# Reading a nanobody interface on a stress-response A/B barrel protein

The surface our binder covers lies near the C-terminal end of the target, where a helix leads through a short loop into a β-strand. The helix offers a mix of hydrophobic and charged side chains, and the strand offers backbone groups for hydrogen bonding. The target is a stress-response A/B barrel domain-containing protein from Spirosomataceae, possibly one domain of it, and the binder is a 121-residue nanobody. Every structure and binding outcome here is computed rather than measured.

Target sequence: MAFACSPKEESQEVETEATSEANPITEPAEINPFIHHVYFYLNNPESKEDRDKLVEGLNKLAEVETIQAHYIGFPASTDREVIVKDYQVSWMCFFKNLEEEEMYQKDPIHLKFIEDYGHLWSTVKVYDSIGE

Starting nanobody: EVQLVESGGGLVQPGGSLRLSCAASGSISEIEAMAWYRQAPGKGRELVAGIFGGVLISYADSVKGRFTISRDNAKNTLYLQMNSLRPEDTAVYYCAFLVRLSGSSEWTNYWGQGTLVTVSS

Structure prediction before any mutation:
């Protein structure tokens, strides 16, 4: 896996098999990210050139300061019927919280991305989620 | 659903003017971008002018000072005033709106069908 997706772990060594005592509080998970996940549907789904242009734009968009981590993906070669594979590019971003995702939406880099690359897609589907 | 209706294209002599209109209909909740693109024969589609995030107004270098983009928010209508037209402005002009419905997980580009502008003597 080229990117780390789950950096949440127990911090200091808390992992002990205490048979007579419970540790009532472990170190909290350090990151409960706001996950902003976007699936792009291109106007020309079969065009490798257009897909590559979108990826070029996404690499520039990845420079927005509030993005903690990002991943650019494509439909996997899997075949179960439940698997959605009709998109062309997956853009997944991790933010500290909703406020920082909202700052991303208004960032000049984000507006420039729409200006330069927005003609490439017909629609995007957006799934926002938060950890607890 | 959103429908875009373009008007104002035609044949004009060099140095002339045209005004393009693009009226959006349907239940629009939020508009992220409104833009004019053009496509000349044998060329890719290029941005001519746009309004992005309600604040960024941008023009292609080739049209700066000659074209003016404007909008009427009450009517969801986008305009392109084209002055001092040149033969190289000949193209099919498309309007595009990038919209999101309130509470929707989708952003959708809607495109007009295009209006032909021909600049020829």
């Amino acid at each position: 896996m080229a990117f780390a997706c789950s950096p949440k772990e127990e911090s200091q060594e808390v992992e002990t098999e205490a048979t007579s005592e419970a540790n009532p509080i472990t170190e909290p998970a350090e990151i409960n990210p706001f996950i902003h996940h976007v699936y792009f549907y291109l106007n020309n789904p079969e065009s490798k050139e257009d897909r590559d242009k979108l990826v070029e734009g996404l690499n520039k968009l990845a420079e927005v300061e509030t993005i903690q981590a990002h991943y650019i993906g494509f439909p996997a070669s899997t075949d179960r019927e439940v698997i959605v594979k009709d998109y062309q590019v997956s853009w997944m971003c991790f933010f500290k919280n909703l406020e920082e995702e909202e700052m991303y939406q208004k960032d000049p880099i984000h507006l420039k991305f729409i200006e330069d690359y927005g003609h490439l897609w017909s629609t995007v589907k957006v799934y926002d989620s938060i950890g607890e | 659903e959103v429908q875009l209706v373009e008007s104002g294209g035609g044949l004009v002599q060099p140095g002339g003017s045209l005004r393009l209109s693009c009226a959006a209909s349907g239940s629009i909740s939020e508009i992220e971008a409104m833009a004019w693109y053009r496509q000349a024969p044998g060329k890719g589609r290029e941005l001519v002018a746009g309004i992005f995030g309600g604040v960024l107004i941008s023009y292609a270098d080739s049209v700066k000072g000659r074209f003016t983009i404007s909008r009427d928010n009450a009517k969801n209508t986008l305009y392109l005033q084209m002055n001092s037209l040149r033969p190289e402005d000949t193209a099919v002009y498309y309007c595009a709106f990038l919209v999101r419905l309130s509470g929707s997980s989708e952003w959708t580009n809607y495109w007009g069908q295009g209006t032909l502008v021909t600049v020829s003597s």

Numbering runs sequentially along each chain, not by an antibody scheme. In the starting model, the binder's CDR2 and nearby framework lie against the target helix, around Leu111, Ile114, Glu115 and His119. CDR3 runs along the target strand, from Ser122 to Lys125. Each mutant is made from the best design so far and compared with it, and all changes are in the binder.

## 1. Phe52→Lys

We evaluate Phe52→Lys, which is predicted to hurt binding. Phe52, in CDR2, packs against the target's Ile114 and Glu115. Lysine might seem a good partner for the glutamate, but the mutant has no reliable binding pose. The likely problem is trading a broad hydrophobic ring for a flexible, charged chain. We keep phenylalanine.

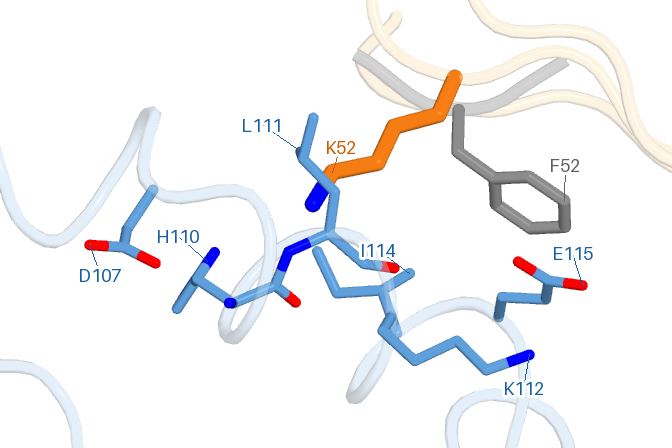
Phe52→Lys laid onto the earlier pose near Ile114 and Glu115, with the old side chain gray, the new one orange and target residues blue. These views use one predicted model apiece and draw its polar contacts as dashes; a bond that most other predictions lack is treated as absent in the text.

## 2. Gly53→Phe

Gly53→Phe seems, in the model, to diminish affinity. This CDR2 glycine only grazes the target's Leu111. A ring could in principle add packing, yet the binder can no longer be placed with confidence. There may be too little room, or the loop may need glycine's backbone freedom. Glycine stays.

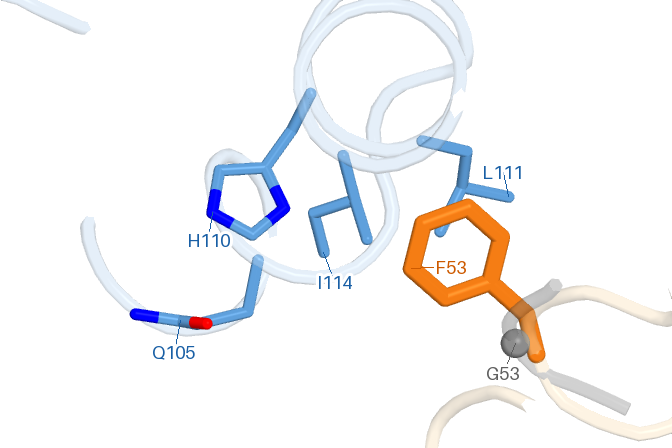
Gly53→Phe laid onto the earlier pose, with the target's Gln105, His110, Leu111 and Ile114.

## 3. Ser58→Arg and Asn109→Ser

For Ser58→Arg with Asn109→Ser, the prediction is impaired binding. Ser58, in CDR2, hydrogen-bonds to the target's Glu115. Asn109, in CDR3, hydrogen-bonds to the backbone of the target's Gly118 and Trp121, and pairs its own backbone with Ser122. No dependable pose emerges, and since two anchors are altered together, we cannot assign the blame. Neither change is kept.

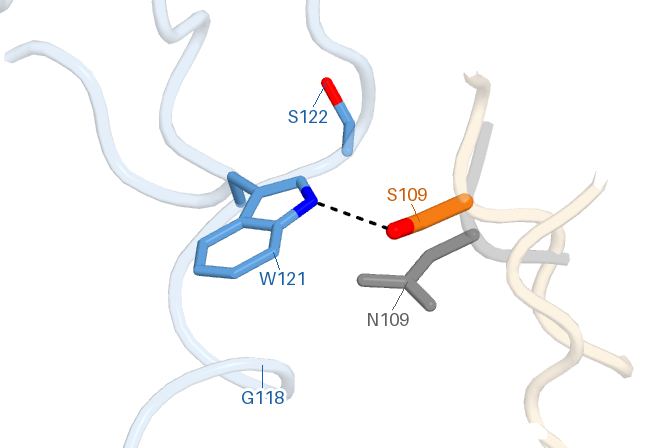
Asn109→Ser beside the target's Gly118, Trp121 and Ser122.

## 4. Glu32→Ile and Phe52→Tyr

After Glu32→Ile and Phe52→Tyr, predicted affinity is about unchanged. Tyr52 packs on the target's Ile114 and Glu115 as phenylalanine does, suggesting that the shared ring is what matters. In CDR1, Glu32 rests against Ile114, whereas Ile32 hardly reaches it. The binder's Tyr37 also loses its packing on the target's His119. With no net gain, we leave both changes behind.

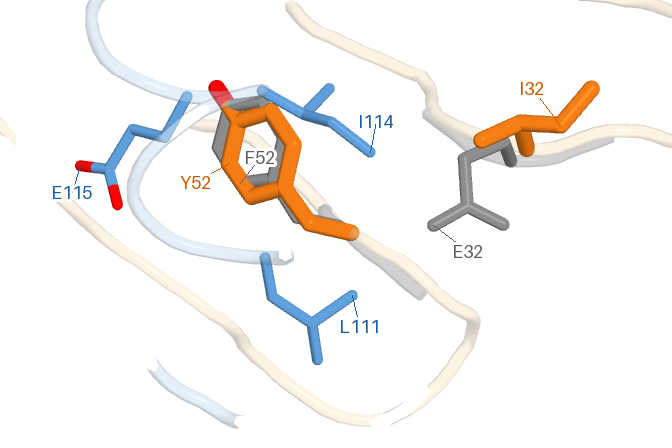
Phe52→Tyr and Glu32→Ile, with the target's Leu111, Ile114 and Glu115.

## 5. Phe52→His

Carrying Phe52→His, the binder is expected to attach less firmly. The packing on the target's Ile114 and Glu115 gives way to an uncertain pose. Histidine is aromatic, but smaller and more polar than phenylalanine or tyrosine, so it probably covers the isoleucine poorly. Phe52 remains.

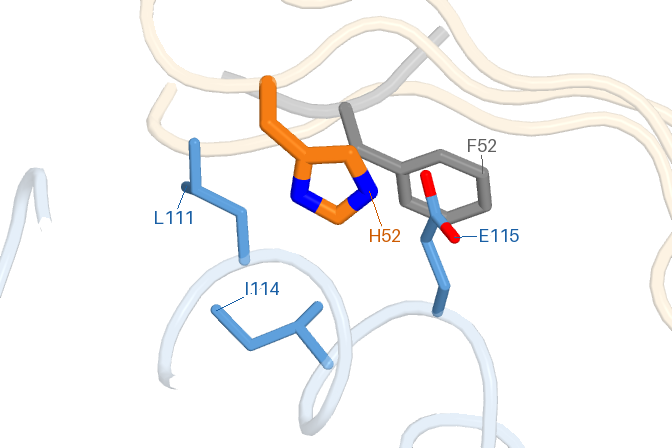
Phe52→His near the target's Leu111, Ile114 and Glu115.

## 6. Ser105→Asn

We evaluate Ser105→Asn, which is predicted to help binding. Both residues at this CDR3 position only brush the target's Val124, Lys125 and Val126, so the contacts do not explain the gain. An amide is at least a reasonable neighbor for a strand's polar backbone. This mutant becomes the best design so far.

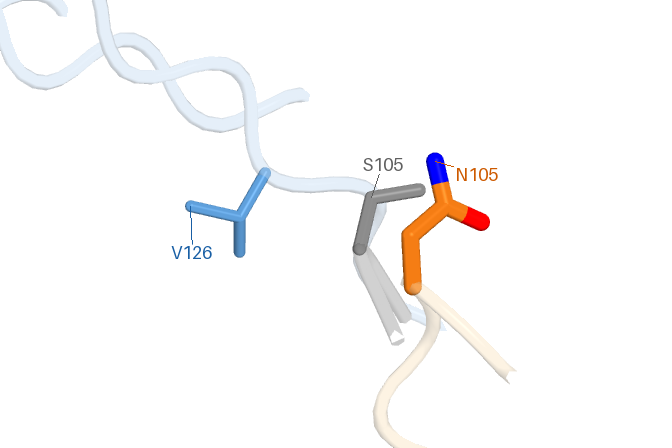
Ser105→Asn beside the target's Val126.

## 7. Gly53→Arg

Gly53→Arg seems, in the model, to diminish affinity sharply. Where glycine lightly touches the target's Leu111, a long, charged side chain leaves no credible pose. Arginine and phenylalanine differ greatly in chemistry, which points to size or loop geometry as their common problem. The change is dropped.

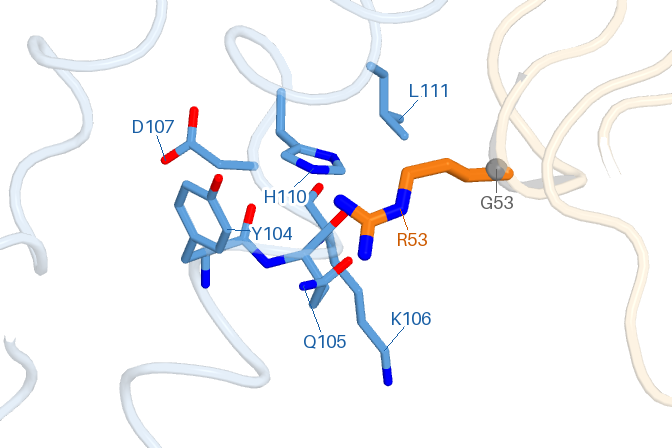
Gly53→Arg laid onto the earlier pose, with target residues including Gln105, Asp107, His110 and Leu111.

## 8. Glu106→Lys

For Glu106→Lys, the prediction is severely impaired binding. In the best design so far, this CDR3 glutamate packs on the target's Thr123 and Lys125 and forms a salt bridge with the lysine. The mutant has no settled pose, plausibly because reversing the charge turns attraction into repulsion. We keep Glu106.

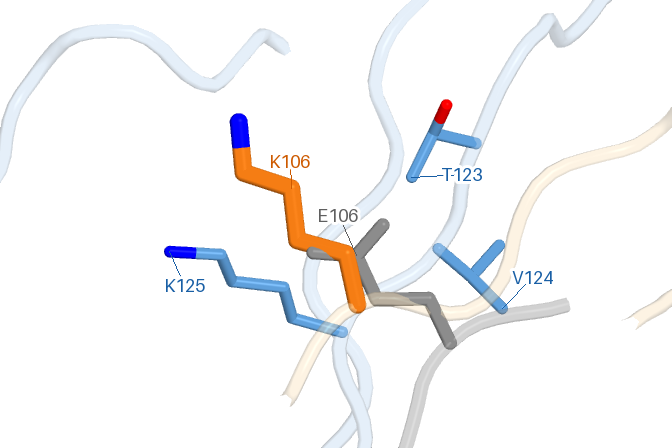
Glu106→Lys with the target's Thr123, Val124 and Lys125.

## 9. Gly53→Leu

After Gly53→Leu, predicted affinity is greatly reduced. Leucine looks like a natural hydrophobic partner for the target's Leu111, but glycine's faint contact is again replaced by an unreliable pose. Matching the neighbor's chemistry apparently cannot help if the loop does not accommodate the side chain. Gly53 is retained.

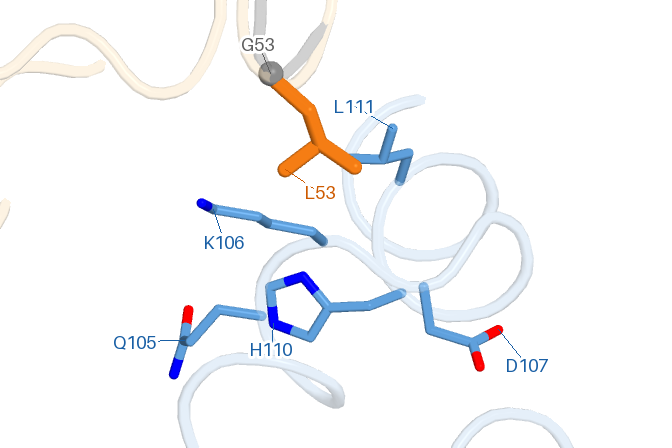
Gly53→Leu laid onto the earlier pose, with target residues including Gln105, His110 and Leu111.

## 10. Asn109→Trp

Carrying Asn109→Trp, the binder is expected to attach much more firmly. Tryptophan preserves the hydrogen bond to the backbone of the target's Gly118 and the backbone pairing with Ser122. It gives up asparagine's hydrogen bond to the target's Trp121, but now packs against both Gly118 and Trp121.

The indole ring offers a hydrogen-bond donor and a broad nonpolar face in one side chain. That probably suits the end of the helix, where the target's glycine lets a ring come close. Trp109 joins Asn105 in the best design so far.

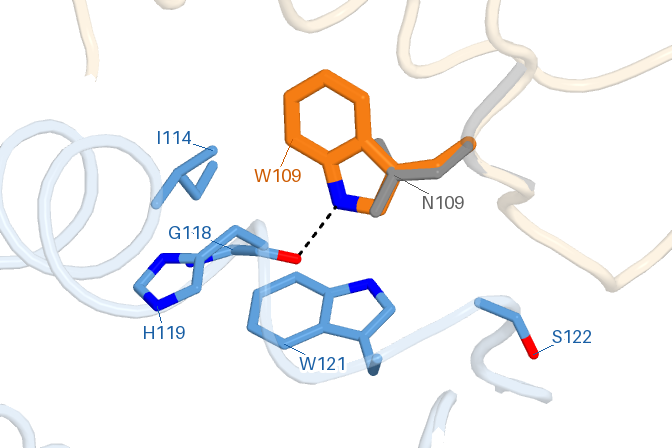
Asn109→Trp among the target's Ile114, Gly118, His119, Trp121 and Ser122.

## 11. Ser58→Pro

We evaluate Ser58→Pro, which is predicted to hurt binding badly. Serine's hydrogen bond to the target's Glu115 disappears, and proline makes no lasting contact. The binder's Leu56 also stops packing on the target's Leu111, although its Thr108 gains packing on Thr123. Proline has no hydroxyl and restricts the backbone, so it may both remove a bond and distort CDR2. Serine stays.

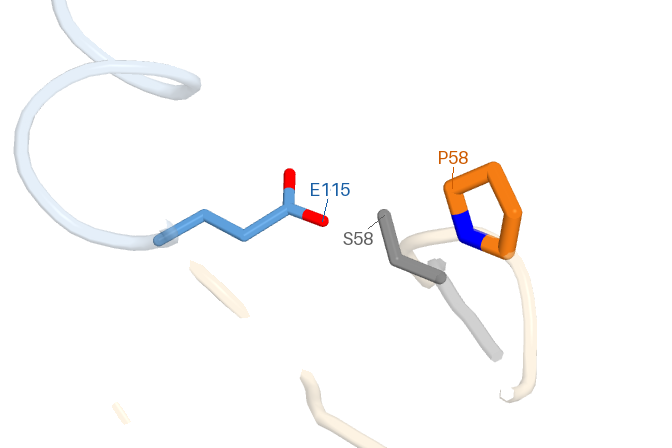
Ser58→Pro beside the target's Glu115.

## 12. Phe52→Pro

Phe52→Pro seems, in the model, to diminish affinity greatly, and no trustworthy pose is found. Proline's small ring is unlikely to span the target's Ile114 and Glu115 as phenylalanine does, and it may also bend the loop. We discard it.

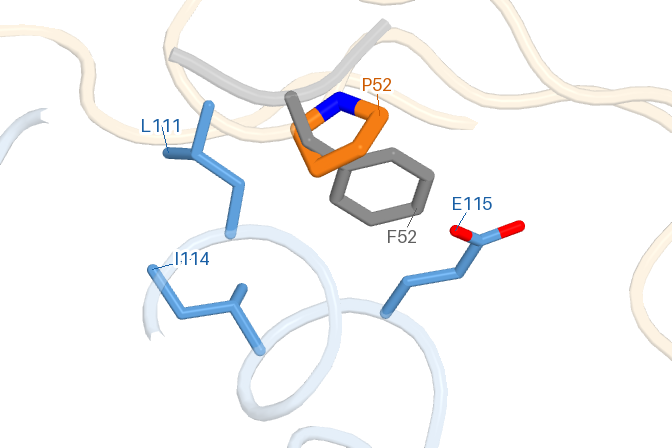
Phe52→Pro near the target's Leu111, Ile114 and Glu115.

## 13. Leu98→Tyr and Thr108→Asp

For Leu98→Tyr with Thr108→Asp, both in CDR3, the prediction is strongly impaired binding. Leu98 by now only skims the target's Ile114 and Trp121, while Tyr98 packs on both and hydrogen-bonds to Trp121. Asp108 keeps threonine's hydrogen bond to the target's Thr123 and adds packing.

These richer contacts do not account for the loss. Partly burying a hydroxyl or a charge could be costly, but we cannot separate the two changes. Neither goes forward.

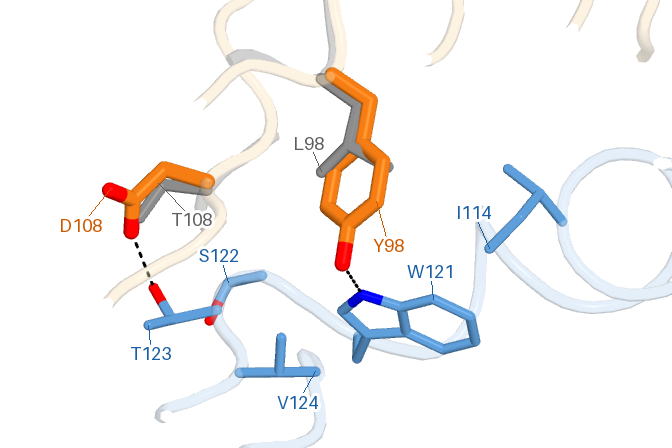
Leu98→Tyr and Thr108→Asp, with the target's Ile114, Trp121, Ser122, Thr123 and Val124.

## 14. Leu98→Phe and Gly103→Arg

After Leu98→Phe and Gly103→Arg, predicted affinity is improved. Phe98 packs against the target's Trp121, which leucine only skims. Position 103, also in CDR3, makes no persistent target contact as either residue. Aromatic packing is an appealing explanation, but neither change is tested alone, and arginine could act through loop shape or overall charge. Both enter the best design so far.

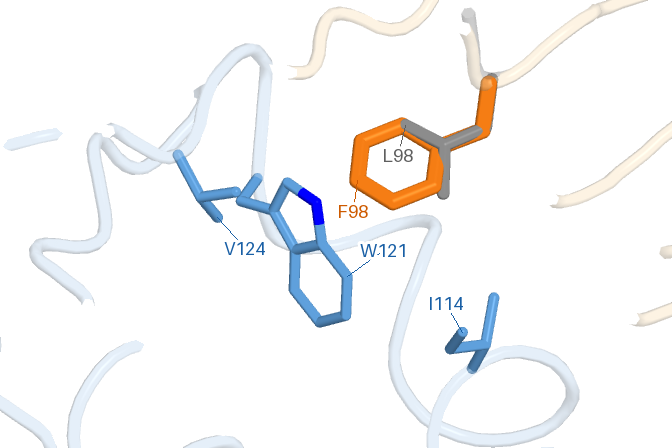
Leu98→Phe with the target's Ile114, Trp121 and Val124.

## 15. Ser58→Lys

Carrying Ser58→Lys, the binder is expected to attach far less firmly. Lysine replaces serine's hydrogen bond with a salt bridge and packing against the target's Glu115. However, it also brings its positive charge near the target's Lys112, and the binder's Leu47 loses its packing on Glu115. Repulsion and crowding probably outweigh the new ion pair, so we keep Ser58.

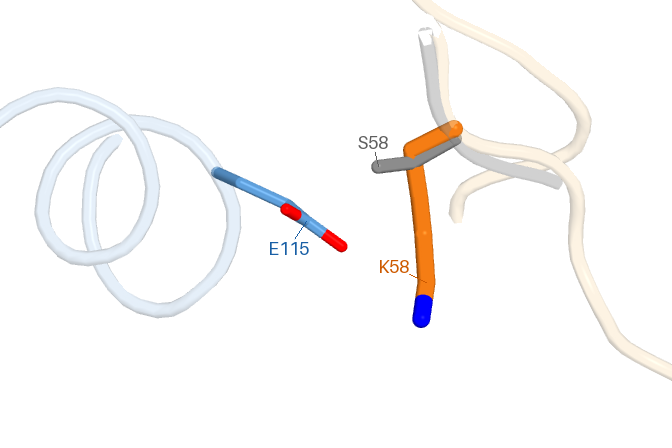
Ser58→Lys beside the target's Glu115.

## 16. Ser29→Phe

We evaluate Ser29→Phe, which is predicted neither to help nor to hurt binding appreciably. This CDR1 position has no stable contact with the target before or after, so the ring presumably has nothing to pack against. The change is not adopted.

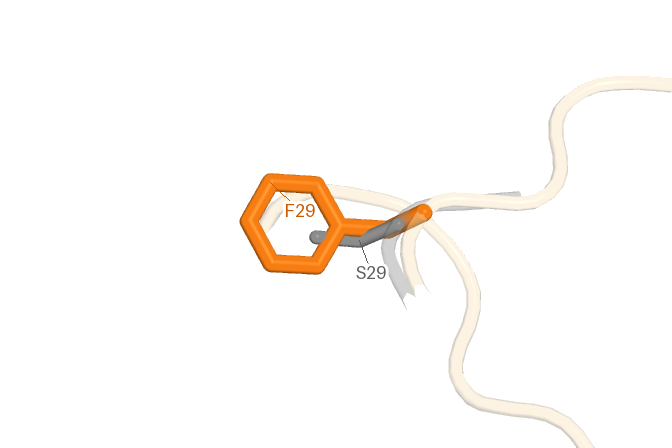
Ser29→Phe, with no target residue close enough to be drawn.

## 17. Gly53→Ser

Gly53→Ser seems, in the model, to diminish affinity markedly. Serine grazes the target's Gln105 as well as Leu111, and such light contacts do not explain the loss. Since even a small side chain fares poorly, the loop may depend on a conformation or close fit that only glycine allows. Gly53 stays.

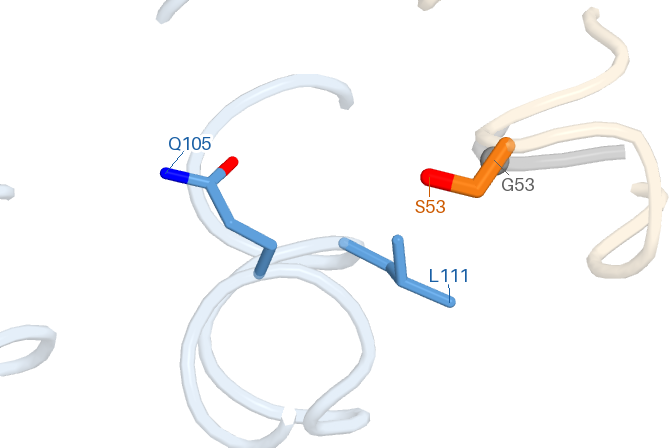
Gly53→Ser near the target's Gln105 and Leu111.

## The best design overall

Mutant 14 is the best design, carrying Leu98→Phe, Gly103→Arg, Ser105→Asn and Asn109→Trp, all in CDR3. It is predicted to bind far better than the starting nanobody, with a confidently modelled interface. In this final model, Asn105 also hydrogen-bonds to the backbone of the target's Val126, extending the strand pairing.

Final nanobody: EVQLVESGGGLVQPGGSLRLSCAASGSISEIEAMAWYRQAPGKGRELVAGIFGGVLISYADSVKGRFTISRDNAKNTLYLQMNSLRPEDTAVYYCAFFVRLSRSNEWTWYWGQGTLVTVSS

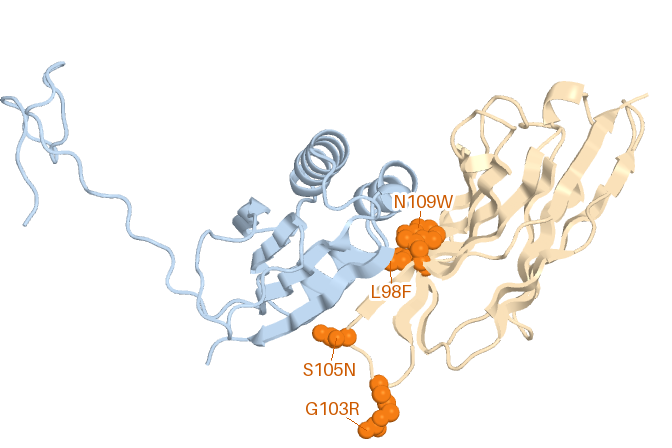
The whole final complex, with the target pale blue, the binder pale orange and side chains that differ from the start as orange spheres.

## What this target wants from a binder

Along the target helix, the predictions favor phenylalanine at binder position 52 over Ile114 and Glu115, with tyrosine apparently tolerated. They favor glycine at 53 and a small hydrogen-bonding serine at 58 for Glu115. The binder's Glu32, Tyr37, Leu47 and Leu56 supply the surrounding packing.

Around the target's Gly118 and Trp121, they favor aromatic side chains. Tryptophan at binder position 109 gives the clearest gain, while phenylalanine at 98 is supported only together with Arg103.

Along the target strand, they favor backbone pairing through the binder's Asn105, Trp107 and Trp109. The binder's Thr108 adds a hydrogen bond to Thr123, and its acidic Glu106 meets Lys125.

The predictions argue against any side chain at binder position 53, lysine, histidine or proline at 52, lysine or proline at 58, a positive charge at 106, and Tyr98 combined with Asp108. They favor a new contact when it fits alongside the existing ones, as the ring of Trp109 does.